Nanobody variants against a DUF1905 domain-containing protein

The nanobody covered a surface formed mainly by β-strands on its target, a DUF1905 domain-containing protein from the Patescibacteria group. Aromatic and aliphatic side chains lay across this surface, alongside polar and charged ones.

Target sequence: MFIRSRSKIWLYSGDKAAWHFLTLSNVAAEKLKAAFKQPRRGWGSIPVIVQIGKSQWKTSVFPESKLGIFILPIKAKVRKVENIKHGRTVSFTIEVDRWK

Starting nanobody: QVQLQESGGGLVQAGGSLRLSCAASGSTFNIYAMGWYRQAPGKQRELVAAITNVDILYYANSVKGRFTISRDNAANTVYLQMNSLKPEDTAVYYCNVDIPGGPPRFRGYWGQGTQVTVSS

This is the structural model for those sequences.
């Protein structure tokens, strides 16, 4: 099952590294939790397969516990190949990586 | 480090309106979400409304259609427009911001709270 979502790409600038993220829509987050079938509490990520344009890769989505939202890191290589820049809106699909 | 300055609370008659403001200063470039919680006497603090840095909105069911959250990114300020107020909305309202504490973790910062009192 493929779950579709859109998000502006956003930047987190930490002390030692910058990170690029997407945020799953509320609908996508609920579908993802239902597909995974084991809600996580506290330390919890969901292994996923992500597709943006022609790029597909394995990663994890991470919960923001207060709002029940998941964020998704984007590799630099994918950003280059797909010409993704900060502040742009990106369409993507995800599915649970059941073999992770 | 983030400092929060809240304003706009007070006493209002039922059916009235108030607008809360919360301005964030300090290390604000990493703010992921801004919003409000409220706590009435004898109740647990509850999330009222929030807006993310990608404009995802949240509203508690009890305030949908009556409250509107918005933000001014240039001023790092979030607003809560509260219309059609009811005595049940009486609470201390707290501004809250979330900043990633180091992905994937999040850390919250809180205002001191502003009292909203809705009289019959």
């Amino acid at each position: 099952m493929f779950i579709r979502s859109r998000s502006k790409i956003w930047l987190y600038s930490g002390d030692k590294a910058a990170w690029h993220f997407l945020t799953l829509s509320n609908v996508a987050a609920e579908k993802l939790k239902a597909a995974f079938k084991q809600p996580r509490r506290g330390w919890g990520s969901i292994p996923v397969i992500v597709q943006i344009g022609k790029s597909q890769w394995k990663t994890s989505v991470f919960p923001e516990s207060k709002l029940g939202i998941f964020i998704l890191p984007i590799k630099a290589k994918v950003r280059k190949v797909e010409n993704i820049k900060h502040g742009r809106t990106v369409s993507f699909t995800i599915e649970v990586d059941r073999w992770k | 480090q983030v400092q929060l300055q809240e304003s706009g609370g007070g006493l209002v008659q039922a059916g009235g309106s108030l607008r809360l403001s919360c301005a964030a200063s300090g290390s604000t470039f990493n703010i992921y979400a801004m919003g409000w919680y409220r706590q009435a006497p004898g109740k647990q603090r509850e999330l009222v409304a929030a807006i993310t840095n990608v404009d995802i909105l949240y509203y508690a069911n009890s305030v949908k259609g009556r409250f509107t959250i918005s933000r001014d990114n240039a001023a790092n300020t979030v607003y809560l427009q509260m219309n059609s107020l009811k005595p049940e909305d009486t609470a201390v309202y707290y501004c809250n911001v979330d900043i990633p504490g180091g992905p994937p973790r999040f850390r919250g910062y809180w205002g001191q709270g502003t009292q909203v009192t809705v009289s019959s």

All structures and effects on binding described here came from computation rather than measurement. Each variant was made from the best design so far, the baseline, and compared with it. Residues are numbered sequentially along each chain, not by an antibody scheme.

Variant 1. Y58I, in CDR2, ranked higher than the starting design and became the baseline. The tyrosine had made no consistent contact, whereas isoleucine rested against target L67 and I69, probably a better fit for this aliphatic patch. Binder G101 and G102 also gained backbone hydrogen bonds to target Y12, while binder F29, N30 and A50 lost some packing.

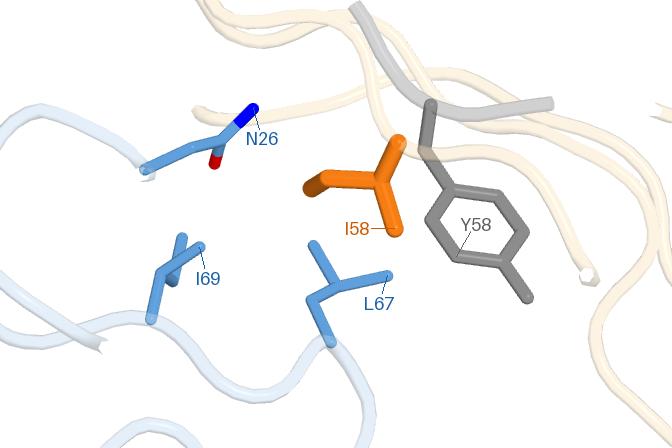
Y58I is shown with the old side chain in gray, the new one in orange, and target N26, L67 and I69 in blue. Dashes in these pictures mark polar contacts in a single prediction; the text counts only contacts that most of the models share.

Variant 2. With N53T in CDR2, predicted affinity was lower, and the change was dropped. Asparagine had lain against target W10. The variant could not be placed reliably on the target, so its contacts offered no explanation.

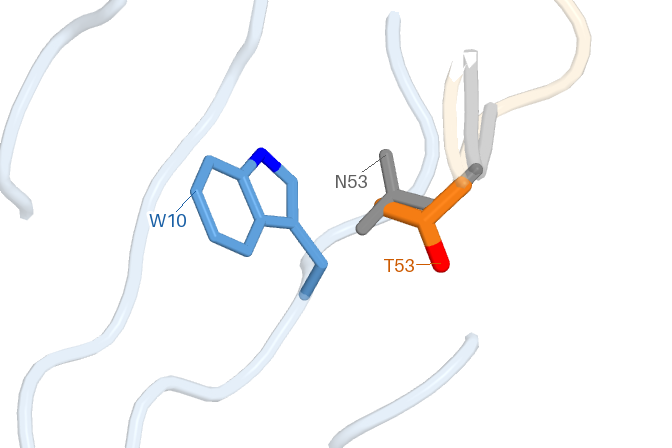
N53T is shown beside target W10.

Variant 3. G108K, in CDR3, left computed binding about the same and was not kept. Glycine had no stable contact, while lysine formed a salt bridge with target E64 and touched target K66. However, binder N96 lost its hydrogen bond to K66, binder D98 its salt bridge to K66, and binder G101 its backbone bond to target Y12. The gains and losses may have cancelled.

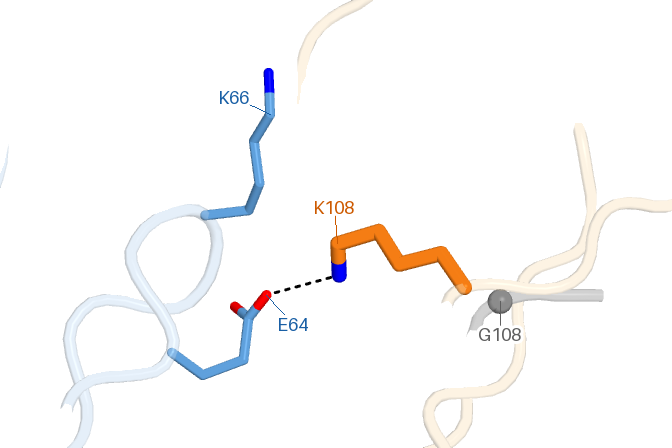
G108K is shown with target E64 and K66.

Variant 4. The CDR1 change Y32V came out behind in the prediction and was discarded. Tyrosine had spanned target W10, I69 and I71, and no dependable binding arrangement emerged with valine. The short, branched side chain may have lacked the reach to cover this surface.

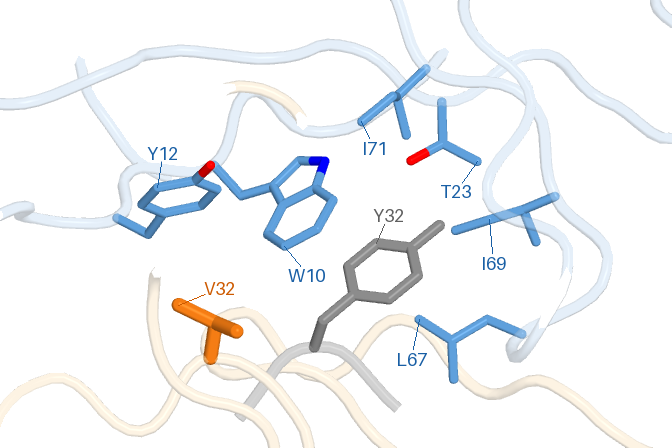
Y32V is shown with target residues including W10, I69 and I71.

Variant 5. The modelled interaction got stronger with P100M in CDR3, which was carried forward. In the baseline, proline had touched only target Y12; methionine reached target W10, F21 and I71 as well. Its long, flexible, nonpolar side chain plausibly filled space among the aromatic rings. Binder N30, Y32 and A50 gained packing too, although binder G102 lost its backbone bond to Y12.

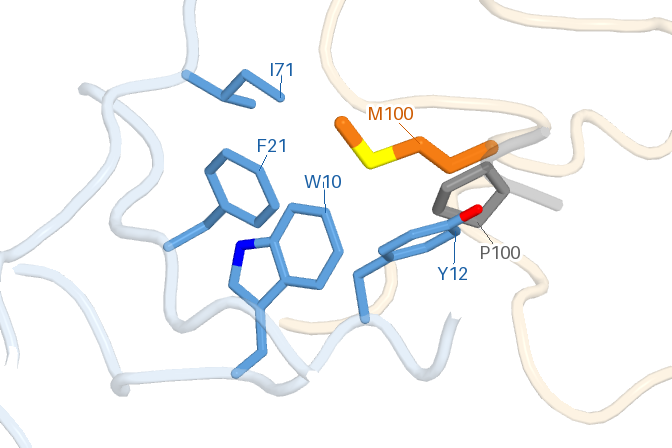
P100M is shown among target W10, Y12, F21 and I71.

Variant 6. M100L, at the same CDR3 position, ranked far lower, so methionine stayed. Where methionine had fitted among target W10, Y12, F21 and I71, leucine gave no trustworthy model of the complex. Both are hydrophobic, which suggested that length and shape mattered here too.

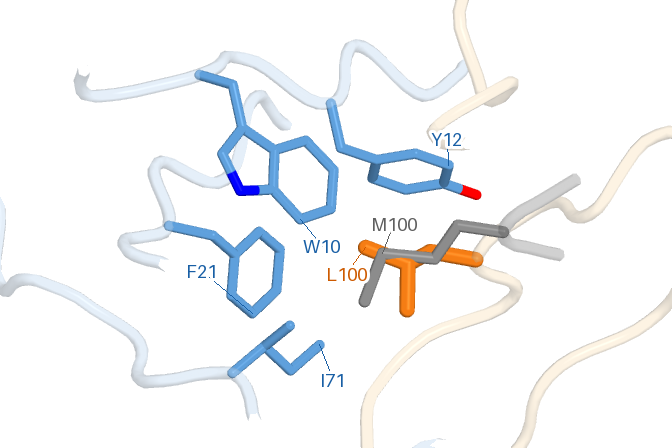
M100L is shown among target W10, Y12, F21 and I71.

Variant 7. Computed binding went down with N30I in CDR1, and the baseline stood. Asparagine had touched target Y12 and hydrogen-bonded to the backbone of target S13. Isoleucine kept the Y12 contact and added target W10, but its side chain cannot form hydrogen bonds. The extra packing apparently did not repay that loss.

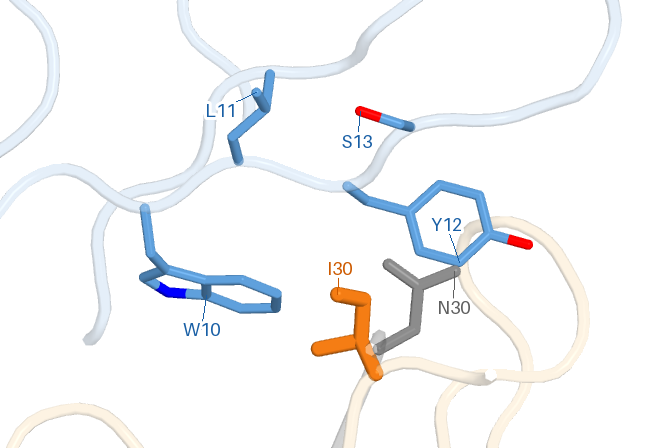
N30I is shown beside target W10, L11, Y12 and S13.

Variant 8. G101T, in CDR3, came out about level in the prediction and was not adopted. Both residues hydrogen-bonded to target Y12 through their backbone, which may explain why adding a side chain mattered little. Elsewhere, binder V54 lost contact with target T23.

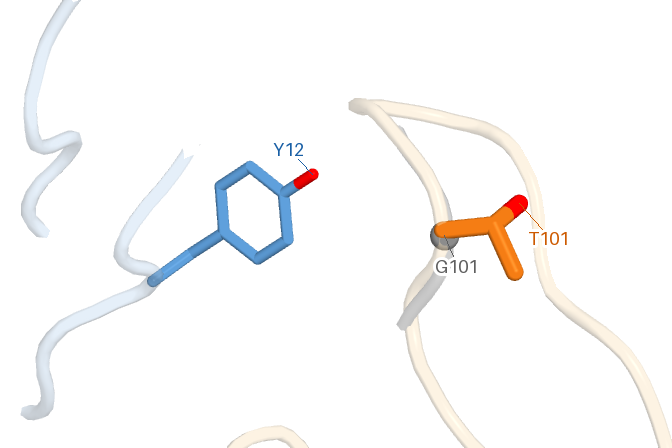
G101T is shown next to target Y12.

Variant 9. For M100V in CDR3, predicted affinity was much lower, and methionine was again retained. Valine held on to target W10 but did not reach Y12, F21 or I71. Binder G101 also lost its backbone bond to Y12, and binder P103 came away from target W19 and F21. Valine seemed too short to fill the site or support the neighbouring stretch of loop.

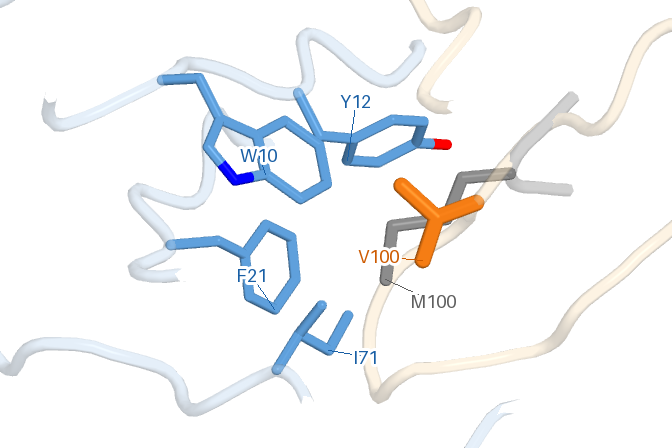
M100V is shown with target W10, Y12, F21 and I71.

Variant 10. V54N, in CDR2, made the modelled interaction much weaker and was dropped. Valine had nestled against target K8, W10 and T23. Asparagine still touched W10 and formed hydrogen bonds to target S7 and T23, but the other packing disappeared, as did the backbone bond from binder L57 to target N26. Polar groups must shed water to enter an interface, and the new bonds probably could not make up for both that cost and the lost fit.

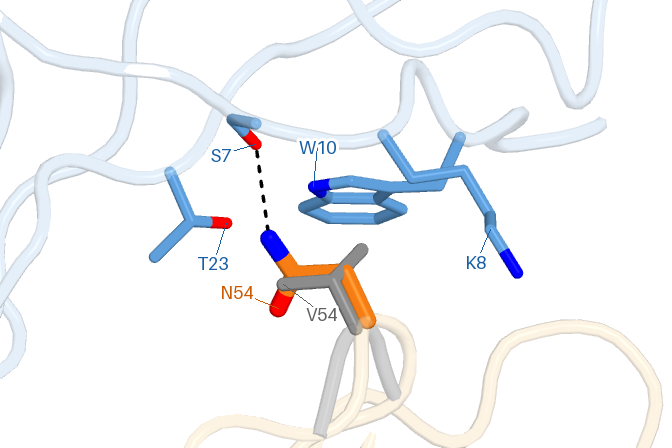
V54N is shown with target S7, K8, W10 and T23.

Variant 11. The CDR2 change T52I came out far behind in the prediction and was not kept. Threonine had only grazed target I69, and the variant's position on the target was uncertain. So faint a contact did not explain so large a drop.

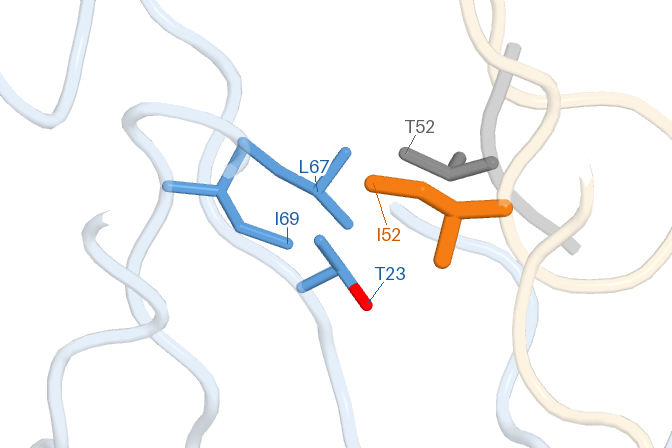
T52I is shown near target T23, L67 and I69.

Variant 12. With P104F in CDR3, computed binding went up, giving a new baseline. Proline had met only target F62, while phenylalanine also lay against target W19, F21, I71 and P73. The large ring appeared well suited to this aromatic, nonpolar patch. Binder Y32 gained a hydrogen bond to target E64, and binder P103 gave up its contact with F21.

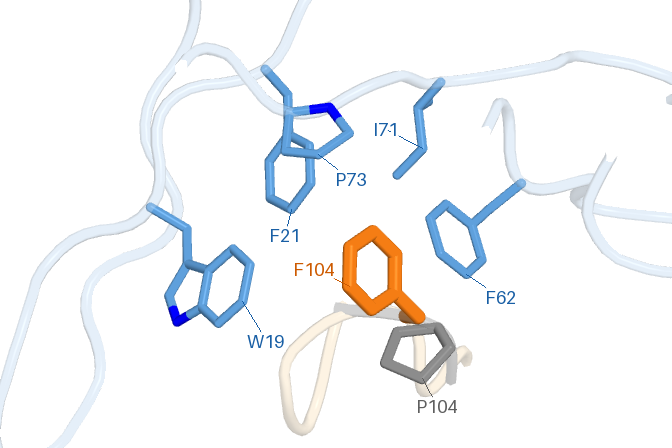
P104F is shown among target W19, F21, F62, I71 and P73.

Variant 13. V54M, in CDR2, ranked far lower, and valine remained. Methionine preserved the contacts with target K8 and W10 but not with T23. The bond from binder L57 to target N26 was again lost, and binder Y32 lost its hydrogen bond to target E64 and its packing with target I69. The longer side chain may have pushed CDR2 out of a close fit.

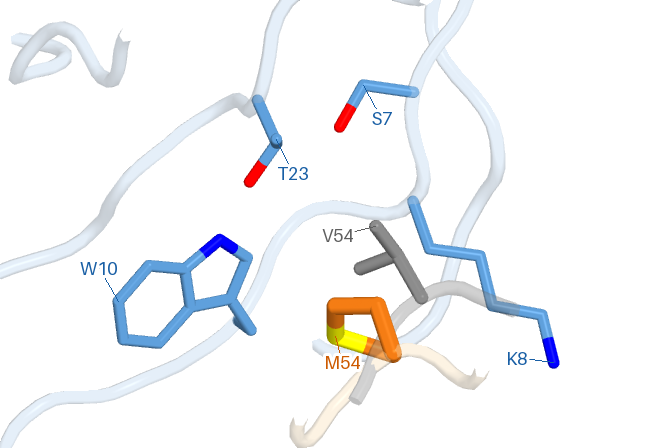
V54M is shown with target S7, K8, W10 and T23.

Variant 14. Predicted affinity was lower for F106H in CDR3, which was set aside. Phenylalanine had leaned on target E64 and I71; histidine stayed against E64 and hydrogen-bonded to it, but left I71. Among other shifts, binder M100 lost target F21 and binder L57 lost its bond to target N26. Nonpolar coverage seemed more useful here than an added polar bond.

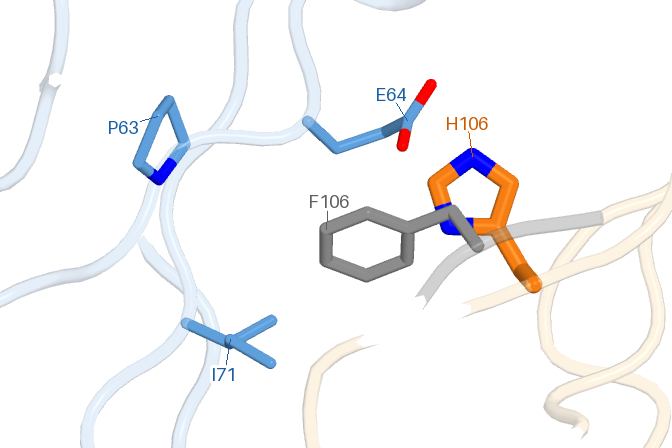
F106H is shown beside target P63, E64 and I71.

Variant 15. Y32L, in CDR1, ranked about the same as the baseline, which kept its tyrosine. Leucine maintained packing with target W10 and E64, without the hydrogen bond to E64 or the contact with target I69. Contacts elsewhere were both gained and lost. Taken with Y32V, tried on an earlier baseline, this suggested that sufficient reach mattered more than the ring or its hydroxyl.

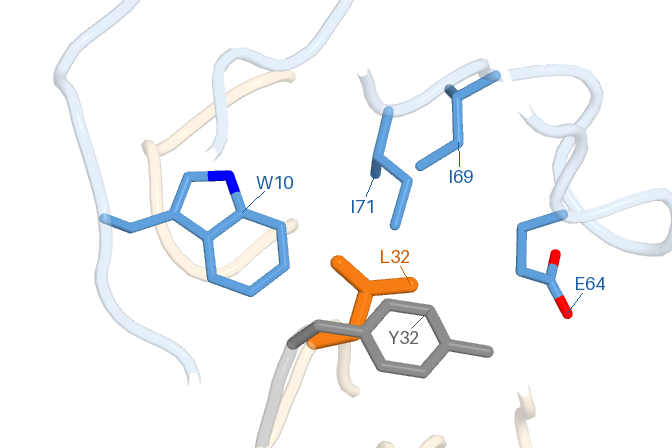
Y32L is shown with target W10, E64, I69 and I71.

Variant 16. The modelled interaction got weaker with I56R in CDR2, and the change was discarded. Isoleucine had sat against target T23. Arginine instead touched target S25 and hydrogen-bonded to the backbone of target L24, while binder L57 lost its bond to target N26 and binder F104 lost target I71. The long, charged side chain was apparently a poor substitute for compact packing.

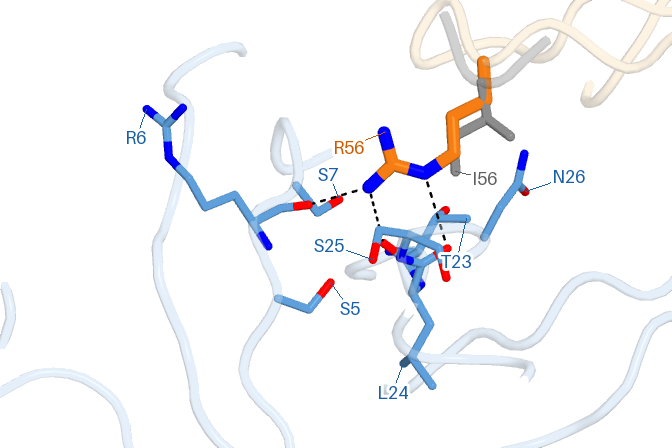
I56R is shown with target residues including T23, L24, S25 and N26.

Variant 17. F104H, in CDR3, came out behind in the prediction, so phenylalanine stayed. Histidine retained target F21 and F62 but lost W19, I71 and P73. Binder F106 also lost I71, and binder Y32 gained it while losing its hydrogen bond to target E64. The smaller, more polar ring probably covered this hydrophobic patch less well.

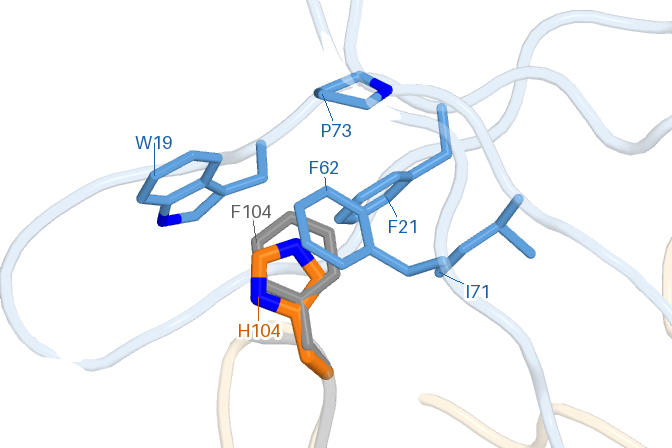
F104H is shown among target W19, F21, F62, I71 and P73.

Variant 18. Computed binding went down sharply with I56D in CDR2, and the baseline was unchanged. Isoleucine had contacted target T23, but the aspartate variant yielded no reliable complex to inspect. Since arginine had also fared worse, the site may disfavor charge of either sign.

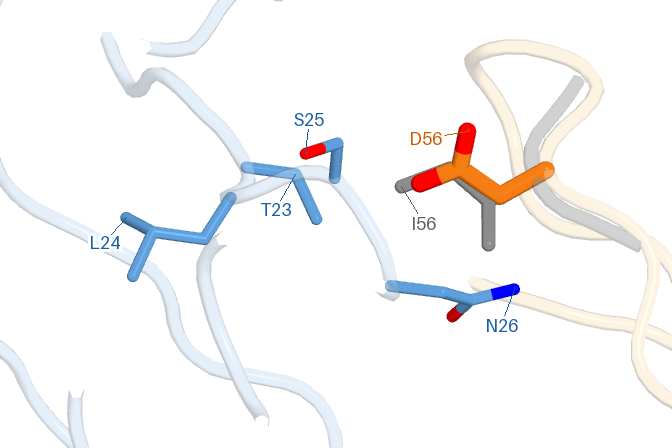
I56D, laid onto the earlier design's pose, is shown with target T23, L24, S25 and N26.

The best design overall was variant 12, which combined Y58I, P100M and P104F. It ranked far higher than the starting nanobody, and its interface was predicted with confidence.

Final nanobody: QVQLQESGGGLVQAGGSLRLSCAASGSTFNIYAMGWYRQAPGKQRELVAAITNVDILIYANSVKGRFTISRDNAANTVYLQMNSLKPEDTAVYYCNVDIMGGPFRFRGYWGQGTQVTVSS

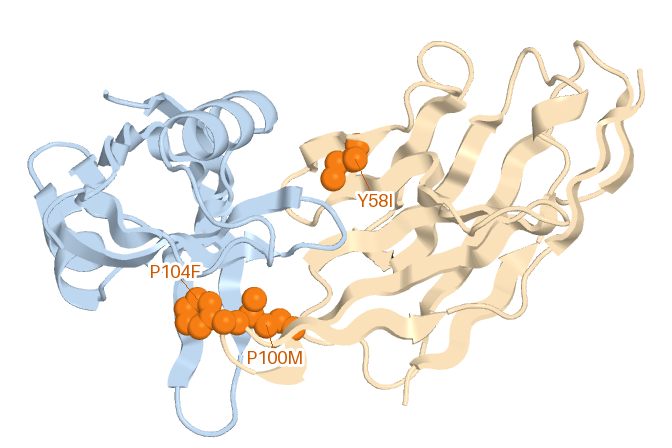
The whole final complex is shown with the target in pale blue, the binder in pale orange, and side chains that differ from the start as orange spheres.

Against this target, the predictions favored well-fitted nonpolar side chains. In CDR3, that meant flexible methionine at 100 against target W10, Y12 and F21, phenylalanine at 104 over the patch around target W19 and F62, and phenylalanine at 106 against target E64 and I71. In CDR2, it meant compact aliphatic residues: valine at 54 by target W10 and T23, isoleucine at 56 on T23, and isoleucine at 58 on target L67. Binder position 32 accepted tyrosine or leucine.

Around this core, the predictions favored keeping binder N30, with its hydrogen bond to target S13, along with binder T52 and N53. The best design also linked the backbone of binder L57 to target N26, and binder N96 and D98 to target K66. The choices to avoid in the binder were leucine or valine at 100, valine at 32, a longer or polar residue at 54, charge at 56, and histidine at 104 or 106. Wherever a new side-chain hydrogen bond came at the expense of that position's existing packing, predicted affinity was lower.